# Side-chain substitutions in an antibody Fv modelled against rrc-1

The starting design was an antibody Fv set against a largely helical surface of the GTPase-activating protein rrc-1 from Caenorhabditis elegans. All structures and binding outcomes here were estimated by computation, and none was measured.

Target sequence: LELTDLYMRTGKKVPVIVEKCCASIEDQGIVTGIYRQCGIQSNIQRLRAKFDSGAEPDLHEFGQRDIYSVSSLLKQYFRQLPNPLFTYQAYPKLIEAFEKEDSLSEKVESLRFSLETMPEAHYRTAKFLMEHLTRLCKSKSLTDMTSKNLAIVWSPNLFRPPPTLNGADTHLLSGLNVHTAICDFFIENSESLF

Starting design: VH: QVQLVQSGSELKKPGASVKVSCKASGYTFTDYYMNWVRQAPGQGLEWMGEIDTDTGEPNYADDFTGRFVFSLDTSVSTAYLQISSLKAEDTAVYYCARDDFYDMGYYFDYWGQGTLVTVSS VL: DIVMTQSPDSLAVSLGERATINCKSSQSVLYESNNKNYLAWYQQKPGQPPKLLIYWASTRESGVPDRFSGSGSGTDFTLTISSLQAEDVAVYYCQQYYNWPTFGQGTKLEIK

The predicted pose of the binder on its target:
């Protein structure tokens, strides 16, 4: 289900699954390798099925037993979005703005402009997620997860080149490194970008 | 007192269908997943899949996609297993078994008594 | 799939003696998040459903006699019956639930 369609149906700009998983991870997920370590696949699927059906499982009770399945579920949710969080439409502008050789302030302004072109559900959810990851970085001594480490595991779930780009697309080949770099930049600069 | 009571044995010909019931009592039906487990004659136990009794969503083990359908009637706390296009190799005892979602495990504390389905020409 | 392998396939033990059944998983069933082994043991007598004996590798289900105990961690697990009784004649199954559940092939226990 597209983020914009979910927003139109529910009136909520940030999906319940995103809000609840982020809260659960901030409450119970200050643990080694959060987002890097995998959860239990059967637990992830059960939990996803409950959210997809409109149920709201008790993530405090669940997370006491299996927090890594909560973090894995959240990554899976974003990976499976039909239009990725940062959208196919904004993707070329975000990459171009990020790769341009300019000052930090110019880069922030250019990225900020491109982010603001996204549909409201995407913008608000991106803001929510990036701020969550920024807060989580404050606990890196407990989790071993720096902003760079978070960007490595998160960027594949957040960025996809438009499907009209096929084969030996140069953005795709260079994009693996740039996706991590732009994600790290978003985590480190979320307050100025959103 | 937790009980899972299954329907009686069935004798069927190849190509027919069968529907096995599992009626739960003594607990809140929608708080537990219902699982189906197959045991062919003289063989071990094989997990077939589960159904979320709260949402009605089934999940099938890979070998049990297609001819096997899990369903519910929550008004009578009953889970069903339907097998279509029966084959001789479907001859087995079929068990229902429950587990608690929040205990994070597919260990089954209560089982139905089993339903023997025999498929022969 | 996590493959569960039991040994022996059958054993005969004298009344009052110790019976030991081993179970090995193809990968670890110890989950670091909660430090628990996702391993259960069942007893199945002829014509009856399986009965849960042990879960979390070593926790005895309510009503299960003290002579039954589970031990082990990671990939290697043991069910022990400390003093075999006549009613313990059954097939015993280990089962992992670290992922989609799978069972061992079973171990038939008989009186010698």
């Amino acid at each position: 289900l597209e983020l914009t369609d979910l927003y139109m149906r529910t009136g909520k700009k940030v999906p319940v699954i995103v809000e609840k998983c982020c809260a659960s991870i901030e409450d119970q997920g200050i643990v080694t390798g959060i987002y890097r370590q995998c959860g239990i696949q059967s637990n992830i699927q059960r939990l996803r099925a409950k959210f997809d059906s409109g149920a709201e499982p008790d993530l405090h009770e669940f997370g006491q037993r299996d927090i890594y399945s909560v973090s894995s579920l959240l990554k899976q949710y974003f990976r499976q979005l039909p239009n990725p969080l940062f959208t196919y439409q904004a993707y070329p502008k975000l990459i171009e703005a990020f790769e341009k050789e300019d000052s930090l302030s110019e880069k922030v302004e250019s990225l900020r402009f491109s982010l603001e072109t996204m549909p409201e559900a995407h913008y608000r959810t991106a803001k929510f997620l990036m701020e969550h990851l920024t807060r989580l970085c404050k606990s890196k001594s407990l989790t071993d997860m720096t902003s760079k480490n978070l960007a490595i595991v998160w960027s594949p779930n957040l960025f996809r080149p438009p499907p009209t780009l096929n084969g030996a697309d140069t953005h795709l080949l260079s994009g693996l490194n740039v996706h991590t770099a732009i994600c790290d930049f978003f985590i480190e600069n979320s307050e100025s970008l959103f | 007192q937790v009980q899972l009571v299954q329907s009686g044995s069935e004798l069927k010909k190849p190509g027919a269908s069968v529907k096995v019931s599992c009626k739960a009592s003594g607990y809140t039906f929608t708080d537990y997943y219902m699982n189906w487990v197959r045991q062919a004659p003289g063989q071990g136990l094989e997990w077939m899949g589960e159904i979320d009794t709260d949402t009605g969503e089934p999940n099938y083990a890979d070998d049990f996609t297609g001819r096997f359908v899990f369903s519910l009637d929550t008004s009578v706390s009953t889970a069903y297993l339907q097998i279509s296009s029966l084959k001789a190799e479907d001859t087995a005892v079929y068990y229902c078994a429950r587990d608690d979602f929040y205990d994070m495990g597919y260990y089954f504390d209560y089982w139905g008594q089993g339903t023997l389905v025999t498929v022969s020409s | 799939d996590i493959v569960m392998t039991q040994s022996p396939d059958s054993l005969a033990v004298s009344l009052g003696e110790r019976a030991t059944i081993n179970c090995k998983s193809s990968q670890s069933v110890l989950y670091e998040s909660n430090n628990k082994n996702y391993l259960a043991w069942y007893q199945q007598k002829p014509g009856q459903p399986p009965k849960l004996l042990i879960y979390w590798a070593s926790t005895r289900e309510s009503g299960v006699p003290d002579r039954f105990s589970g031990s082990g961690s990671g990939t290697d697990f043991t069910l022990t019956i400390s003093s075999l009784q006549a009613e313990d004649v059954a097939v015993y199954y280990c089962q992992q639930y670290y992922n989609w559940p799978t069972f061992g092939q079973g171990t038939k226990l008989e009186i010698k």

Residues are numbered sequentially along each chain, not by an antibody scheme. Binder residues are marked VH or VL, and all others belong to the target.

VH Glu50 and VH Asp99 formed salt bridges with Arg46, VH Asp52 and VH Asp54 with Lys50, and VH Asp103 with Arg65. In CDR-H3, VH Phe101 lay against Arg46, Lys50 and Phe62, while VH Tyr102 hydrogen-bonded to the backbone of Asp58. VL tyrosines gathered around Ile40, and VL Trp100 covered Ser42 and Gln45.

1. The first trial put leucine in place of VH Met104, a CDR-H3 residue resting against Phe62 and Arg65. Predicted binding improved, and this design became the current lead. Leucine kept both contacts and reached Asp66, while VH Tyr106 gained a hydrogen bond to the backbone of Ser42. The branched, less flexible side chain may have settled more readily against the phenyl ring and the arginine's aliphatic stem.

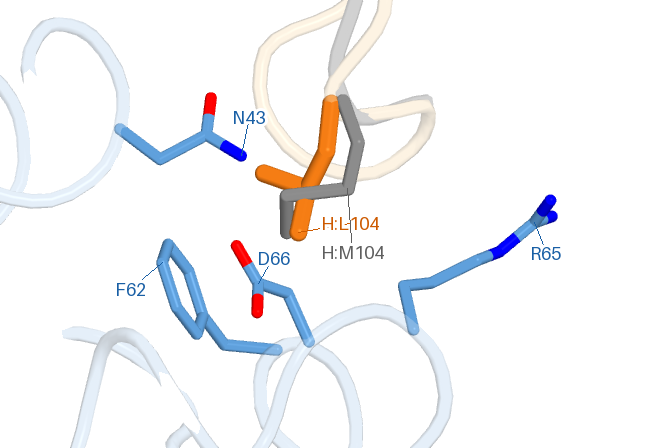
Leucine (orange) in place of VH Met104 (gray), with target Asn43, Phe62, Arg65 and Asp66 in blue. Dashes in these pictures mark polar contacts in a single prediction; the discussion ignores those that don't recur across predictions.

2. Asparagine went in place of VH Asp54, lysine in place of VH Glu57 and serine in place of VL Glu32. In the current lead's CDR-H2, VH Asp54 only grazed Lys50 and Ala55, and VH Glu57 brushed Ser53; VL Glu32, in CDR-L1, had no lasting contact. Computed binding went down slightly. The asparagine skimmed Lys50, the lysine lay against Ala49, and the serine just reached Gln37. Removing negative charge near a basic helix may have carried a small cost.

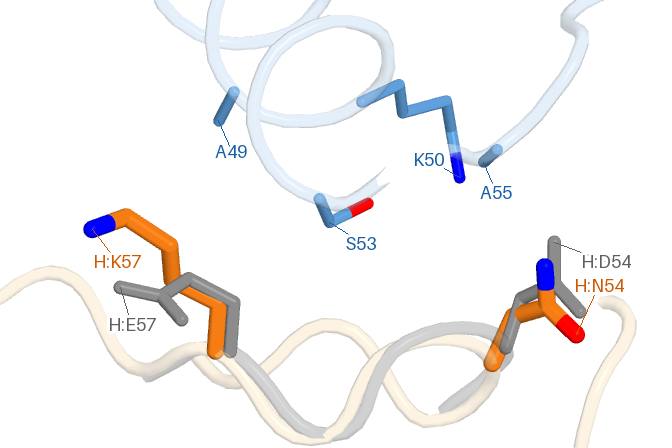
Asparagine and lysine in place of VH Asp54 and VH Glu57, with Ala49, Lys50, Ser53 and Ala55.

3. The same two CDR-H2 substitutions came with arginine in place of VL Tyr97, a CDR-L3 residue lacking regular target contact. The modelled interaction got weaker. The lysine again met Ala49, the arginine brushed Ser42, and VH Tyr106 lost its hydrogen bond to the Ser42 backbone. Exchanging an aromatic ring for a charge may have disturbed the neighbouring loops, although that substitution was not tested alone.

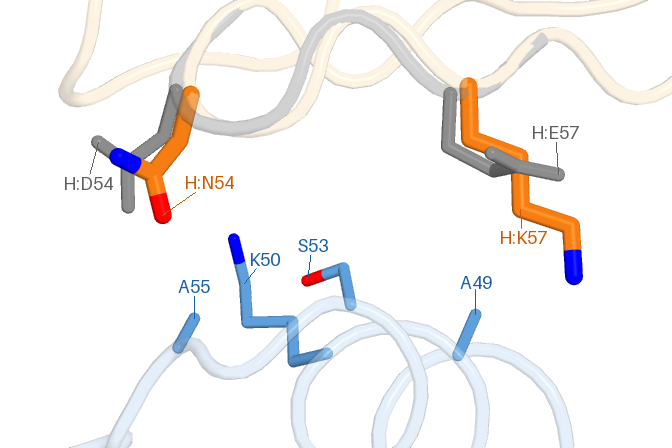
Ala49, Lys50, Ser53 and Ala55 beside asparagine in place of VH Asp54 and lysine in place of VH Glu57.

4. The CDR-H2 pair was next joined by alanine in place of VH Gly105, which made no consistent contact from CDR-H3. This variant was predicted to bind more weakly. The alanine also stayed off the target and the lysine met Ala49, so the contacts did not explain the loss. Possibly the loop needed glycine's small size or backbone freedom.

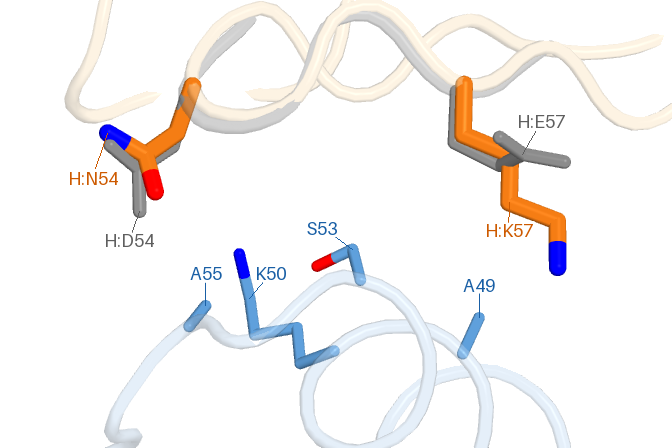
Asparagine in place of VH Asp54 and lysine in place of VH Glu57, near Ala49, Lys50, Ser53 and Ala55.

5. This trial combined lysine in place of VH Glu57, serine in place of VL Glu32 and leucine in place of VL Pro101 in CDR-L3. Of the old residues, only VH Glu57 reached the target, faintly, at Ser53. Predicted binding was essentially unchanged, and the current lead stood. The lysine grazed Ala49, and the backbone of VL Trp100 gained a hydrogen bond to Ser42, evidently without net benefit.

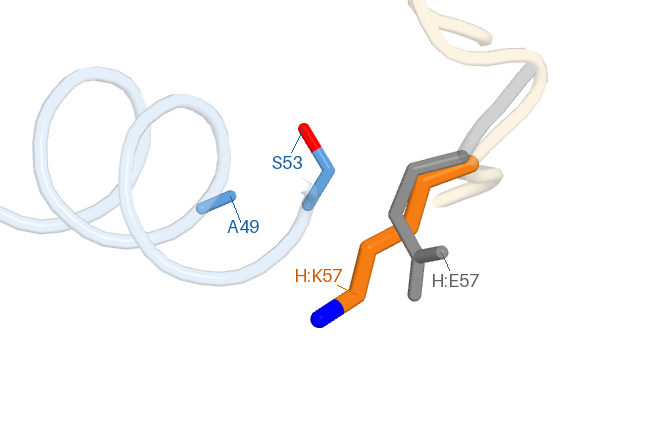
Lysine in place of VH Glu57, with Ala49 and Ser53.

6. Proline was put in place of VH Thr53 in CDR-H2, and isoleucine in place of VL Pro101. Neither old residue held a contact with the target. The modelled interaction got stronger, and both substitutions were carried forward. The new residues also stayed clear of the target, but VH Tyr33 now met Lys50, VH Asp54 regained its salt bridge to Lys50, and VH Leu104 traded Asp66 for Asn43. VH Tyr106 lost its hydrogen bond to Arg46. The benefit was probably indirect, through loop shape, and could not be assigned to either substitution.

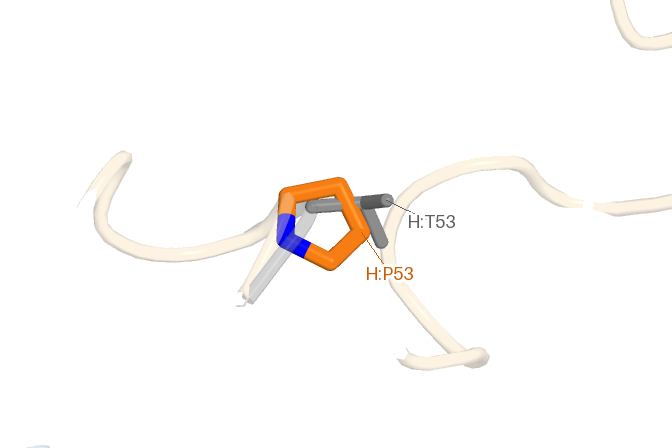
Proline in place of VH Thr53, with no target residue near enough to draw.

7. Threonine returned in place of VH Pro53, along with lysine in place of VH Glu57 and serine in place of VL Glu32. Among the outgoing residues, only VH Glu57 touched the target, lightly, at Ser53. Computed binding held about level, and the current lead was kept. The lysine skimmed Ala49 and the others found no partner. The result suggested that the proline was dispensable.

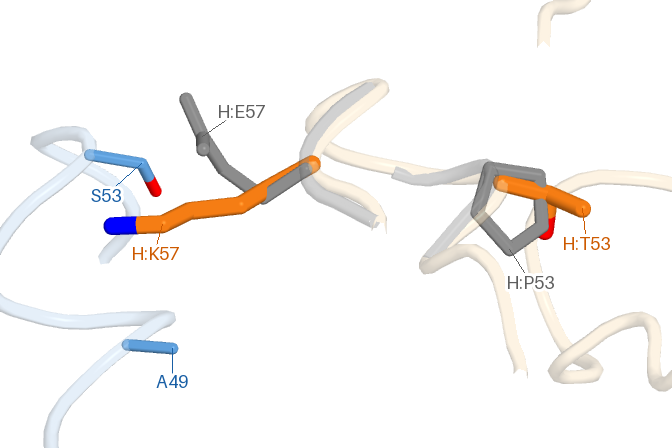
Lysine in place of VH Glu57 and threonine in place of VH Pro53, with Ala49 and Ser53.

8. The same substitutions at VH Pro53 and VH Glu57 were tried with threonine in place of VH Asn59, another CDR-H2 residue without a regular partner. Predicted binding was slightly reduced. The lysine rested against Ala49, while VH Tyr33 lost contact with Lys50 and VL Trp100 with Arg46. A β-branched residue at VH position 59 may have nudged these rings, though its effect was not isolated.

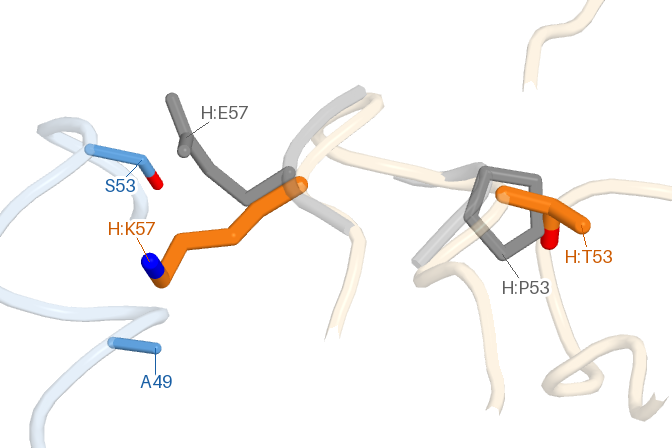
Ala49 and Ser53 shown with lysine in place of VH Glu57 and threonine in place of VH Pro53.

9. Serine was tested alone in place of VL Glu32, which had no stable contact. The modelled interaction stayed much the same, and the substitution was not kept. Serine likewise remained off the target, although VH Thr55 picked up Lys50 and VH Leu104 picked up Asp66. Charge at this CDR-L1 position appeared to matter little.

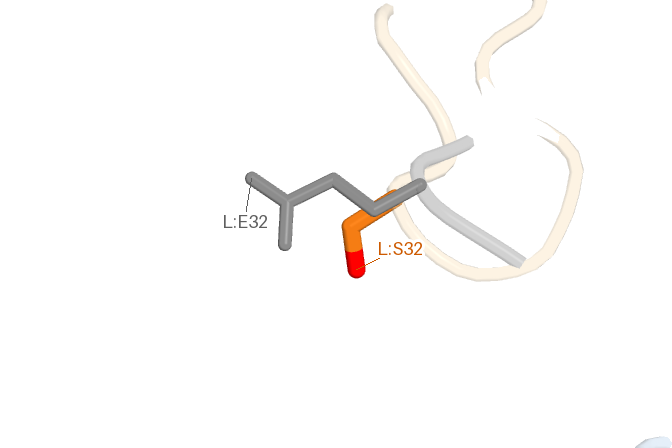
Serine in place of VL Glu32, with no target residue close enough to show.

10. Threonine in place of VH Pro53 accompanied asparagine in place of VH Asp54 and lysine in place of VH Glu57. The proline had been off the target, the aspartate salt-bridged to Lys50 and the glutamate just touching Ser53. Predicted binding showed no clear change, leaving the current lead in place. Asparagine only brushed Lys50 and Ala55, lysine met Ala49, and VH Leu104 lost Asn43. The salt bridge seemed expendable, perhaps because VH Asp52 also paired with Lys50.

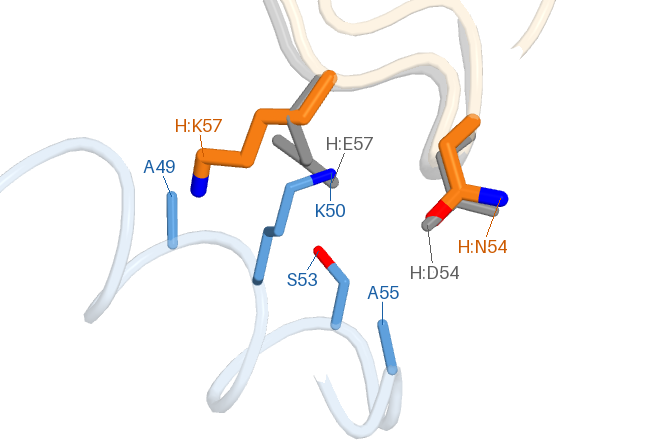
Asparagine and lysine in place of VH Asp54 and VH Glu57, beside Ala49, Lys50, Ser53 and Ala55.

11. Asparagine in place of VH Asp54 and lysine in place of VH Glu57 were then tried by themselves, replacing the same partners of Lys50 and Ser53. Computed binding hardly moved, and neither was retained. The asparagine grazed Lys50, and the lysine found no steady partner. This tolerance hinted that the accompanying substitutions caused the losses in trials 3 and 4, although the current lead had since changed.

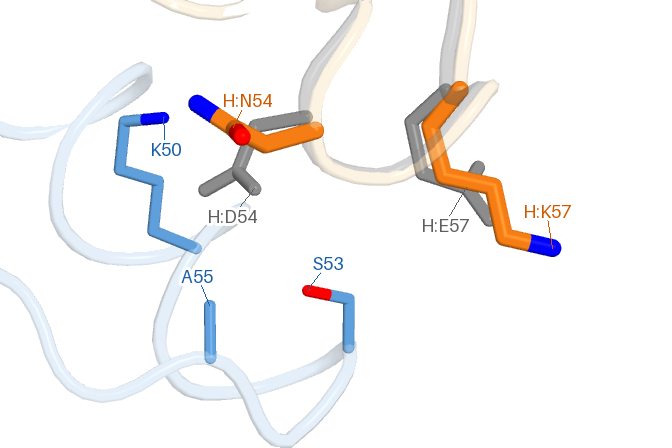
Lys50, Ser53 and Ala55 with asparagine in place of VH Asp54 and lysine in place of VH Glu57.

12. Proline went in place of VL Ser33, a CDR-L1 residue that hydrogen-bonded to Gln37 and leaned on Tyr68. The variant was predicted to bind slightly more tightly and became the current lead. Proline gave up the hydrogen bond but fitted against both residues. Its nonpolar ring and restricted backbone may have more than repaid the lost polar contact.

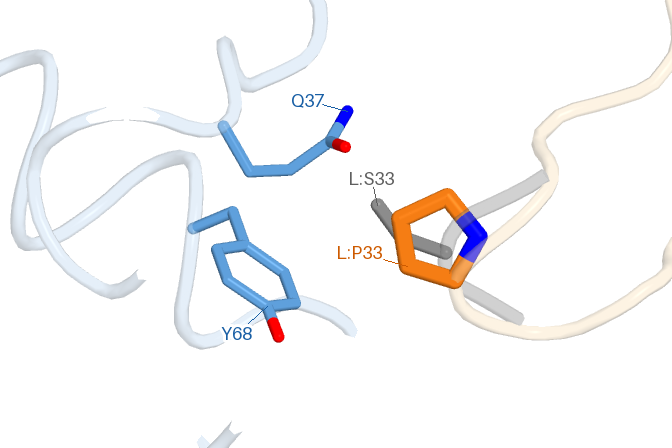
Proline in place of VL Ser33, with Gln37 and Tyr68.

13. Threonine in place of VH Pro53, which lay off the target, was paired with lysine in place of VH Glu57, which skimmed Ser53. Predicted binding was about the same, and the current lead remained. Threonine made no lasting contact, and lysine merely brushed Ser53. This pointed toward VL Ile101 as the more useful substitution of trial 6, though it was never tested alone.

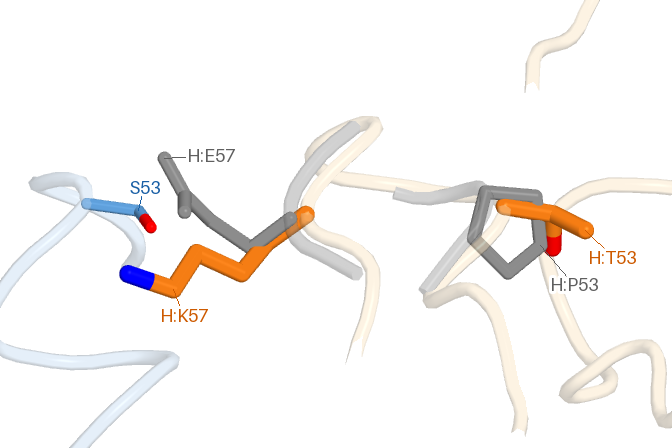
Lysine in place of VH Glu57 and threonine in place of VH Pro53, with Ser53.

14. Isoleucine was put in place of VH Phe101, whose ring lay among Arg46, Lys50 and Phe62. Computed binding went down, and phenylalanine was kept. Isoleucine only grazed Arg46, and VH Tyr102 lost its contacts with Asp58 and Glu61, including the backbone hydrogen bond. VH Asp103 gained a salt bridge and a backbone hydrogen bond to Arg65, but VL Lys36 brought a like charge near that arginine. The smaller side chain probably failed to fill the ring's space and let CDR-H3 shift.

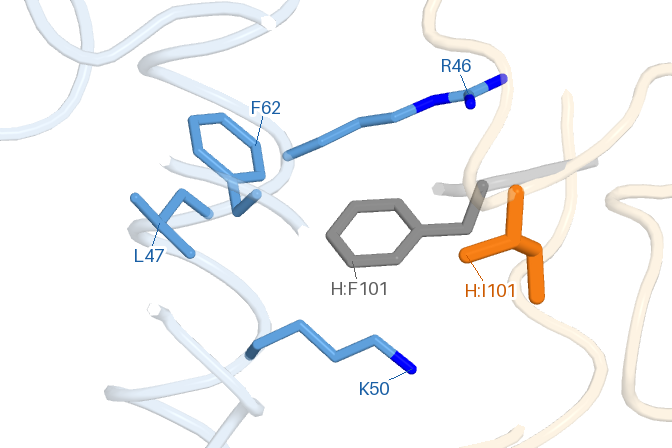
Isoleucine in place of VH Phe101, with Arg46, Leu47, Lys50 and Phe62.

The best design came from trial 12 and carried VH Pro53, VH Leu104, VL Pro33 and VL Ile101. Its interface was modelled with confidence, and it was predicted to bind far more tightly than the starting design.

Final design: VH: QVQLVQSGSELKKPGASVKVSCKASGYTFTDYYMNWVRQAPGQGLEWMGEIDPDTGEPNYADDFTGRFVFSLDTSVSTAYLQISSLKAEDTAVYYCARDDFYDLGYYFDYWGQGTLVTVSS VL: DIVMTQSPDSLAVSLGERATINCKSSQSVLYEPNNKNYLAWYQQKPGQPPKLLIYWASTRESGVPDRFSGSGSGTDFTLTISSLQAEDVAVYYCQQYYNWITFGQGTKLEIK

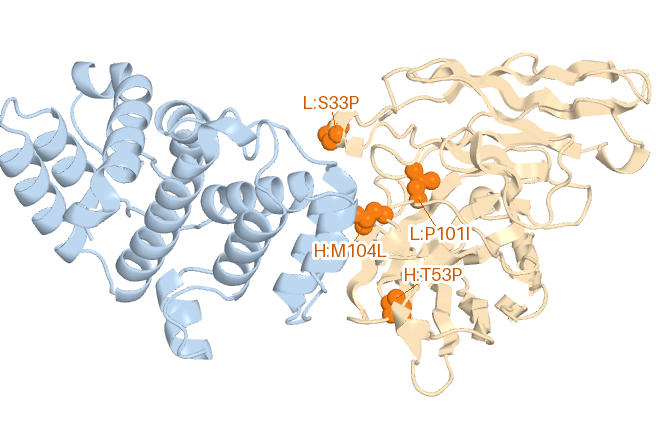
The final complex, with the target pale blue, the binder pale orange and side chains that differ from the start as orange spheres.

Against this target, the predictions favored carboxylates and aromatic rings around the basic helix: VH Glu50 and VH Asp99 for Arg46, VH Asp52 for Lys50, and VH Tyr33 and VH Phe101 against both. They favored leucine over methionine at VH position 104, beside Phe62 and Arg65, and modestly favored proline at VL position 33, beside Gln37 and Tyr68. VL tyrosines around Ile40, VH Tyr102 at Asp58, and VH Tyr106 and VL Trp100 at Ser42 completed the interface, though of the aromatic contacts only VH Phe101 was varied. Residues off the interface also counted, as VH Pro53 and VL Ile101 showed together, whereas removing the acids at VH Asp54, VH Glu57 and VL Glu32 brought no gain. The predictions argued against exchanging the VH Phe101 ring for a smaller branched side chain and, less certainly, against altering VH Gly105, VL Tyr97 or VH Asn59.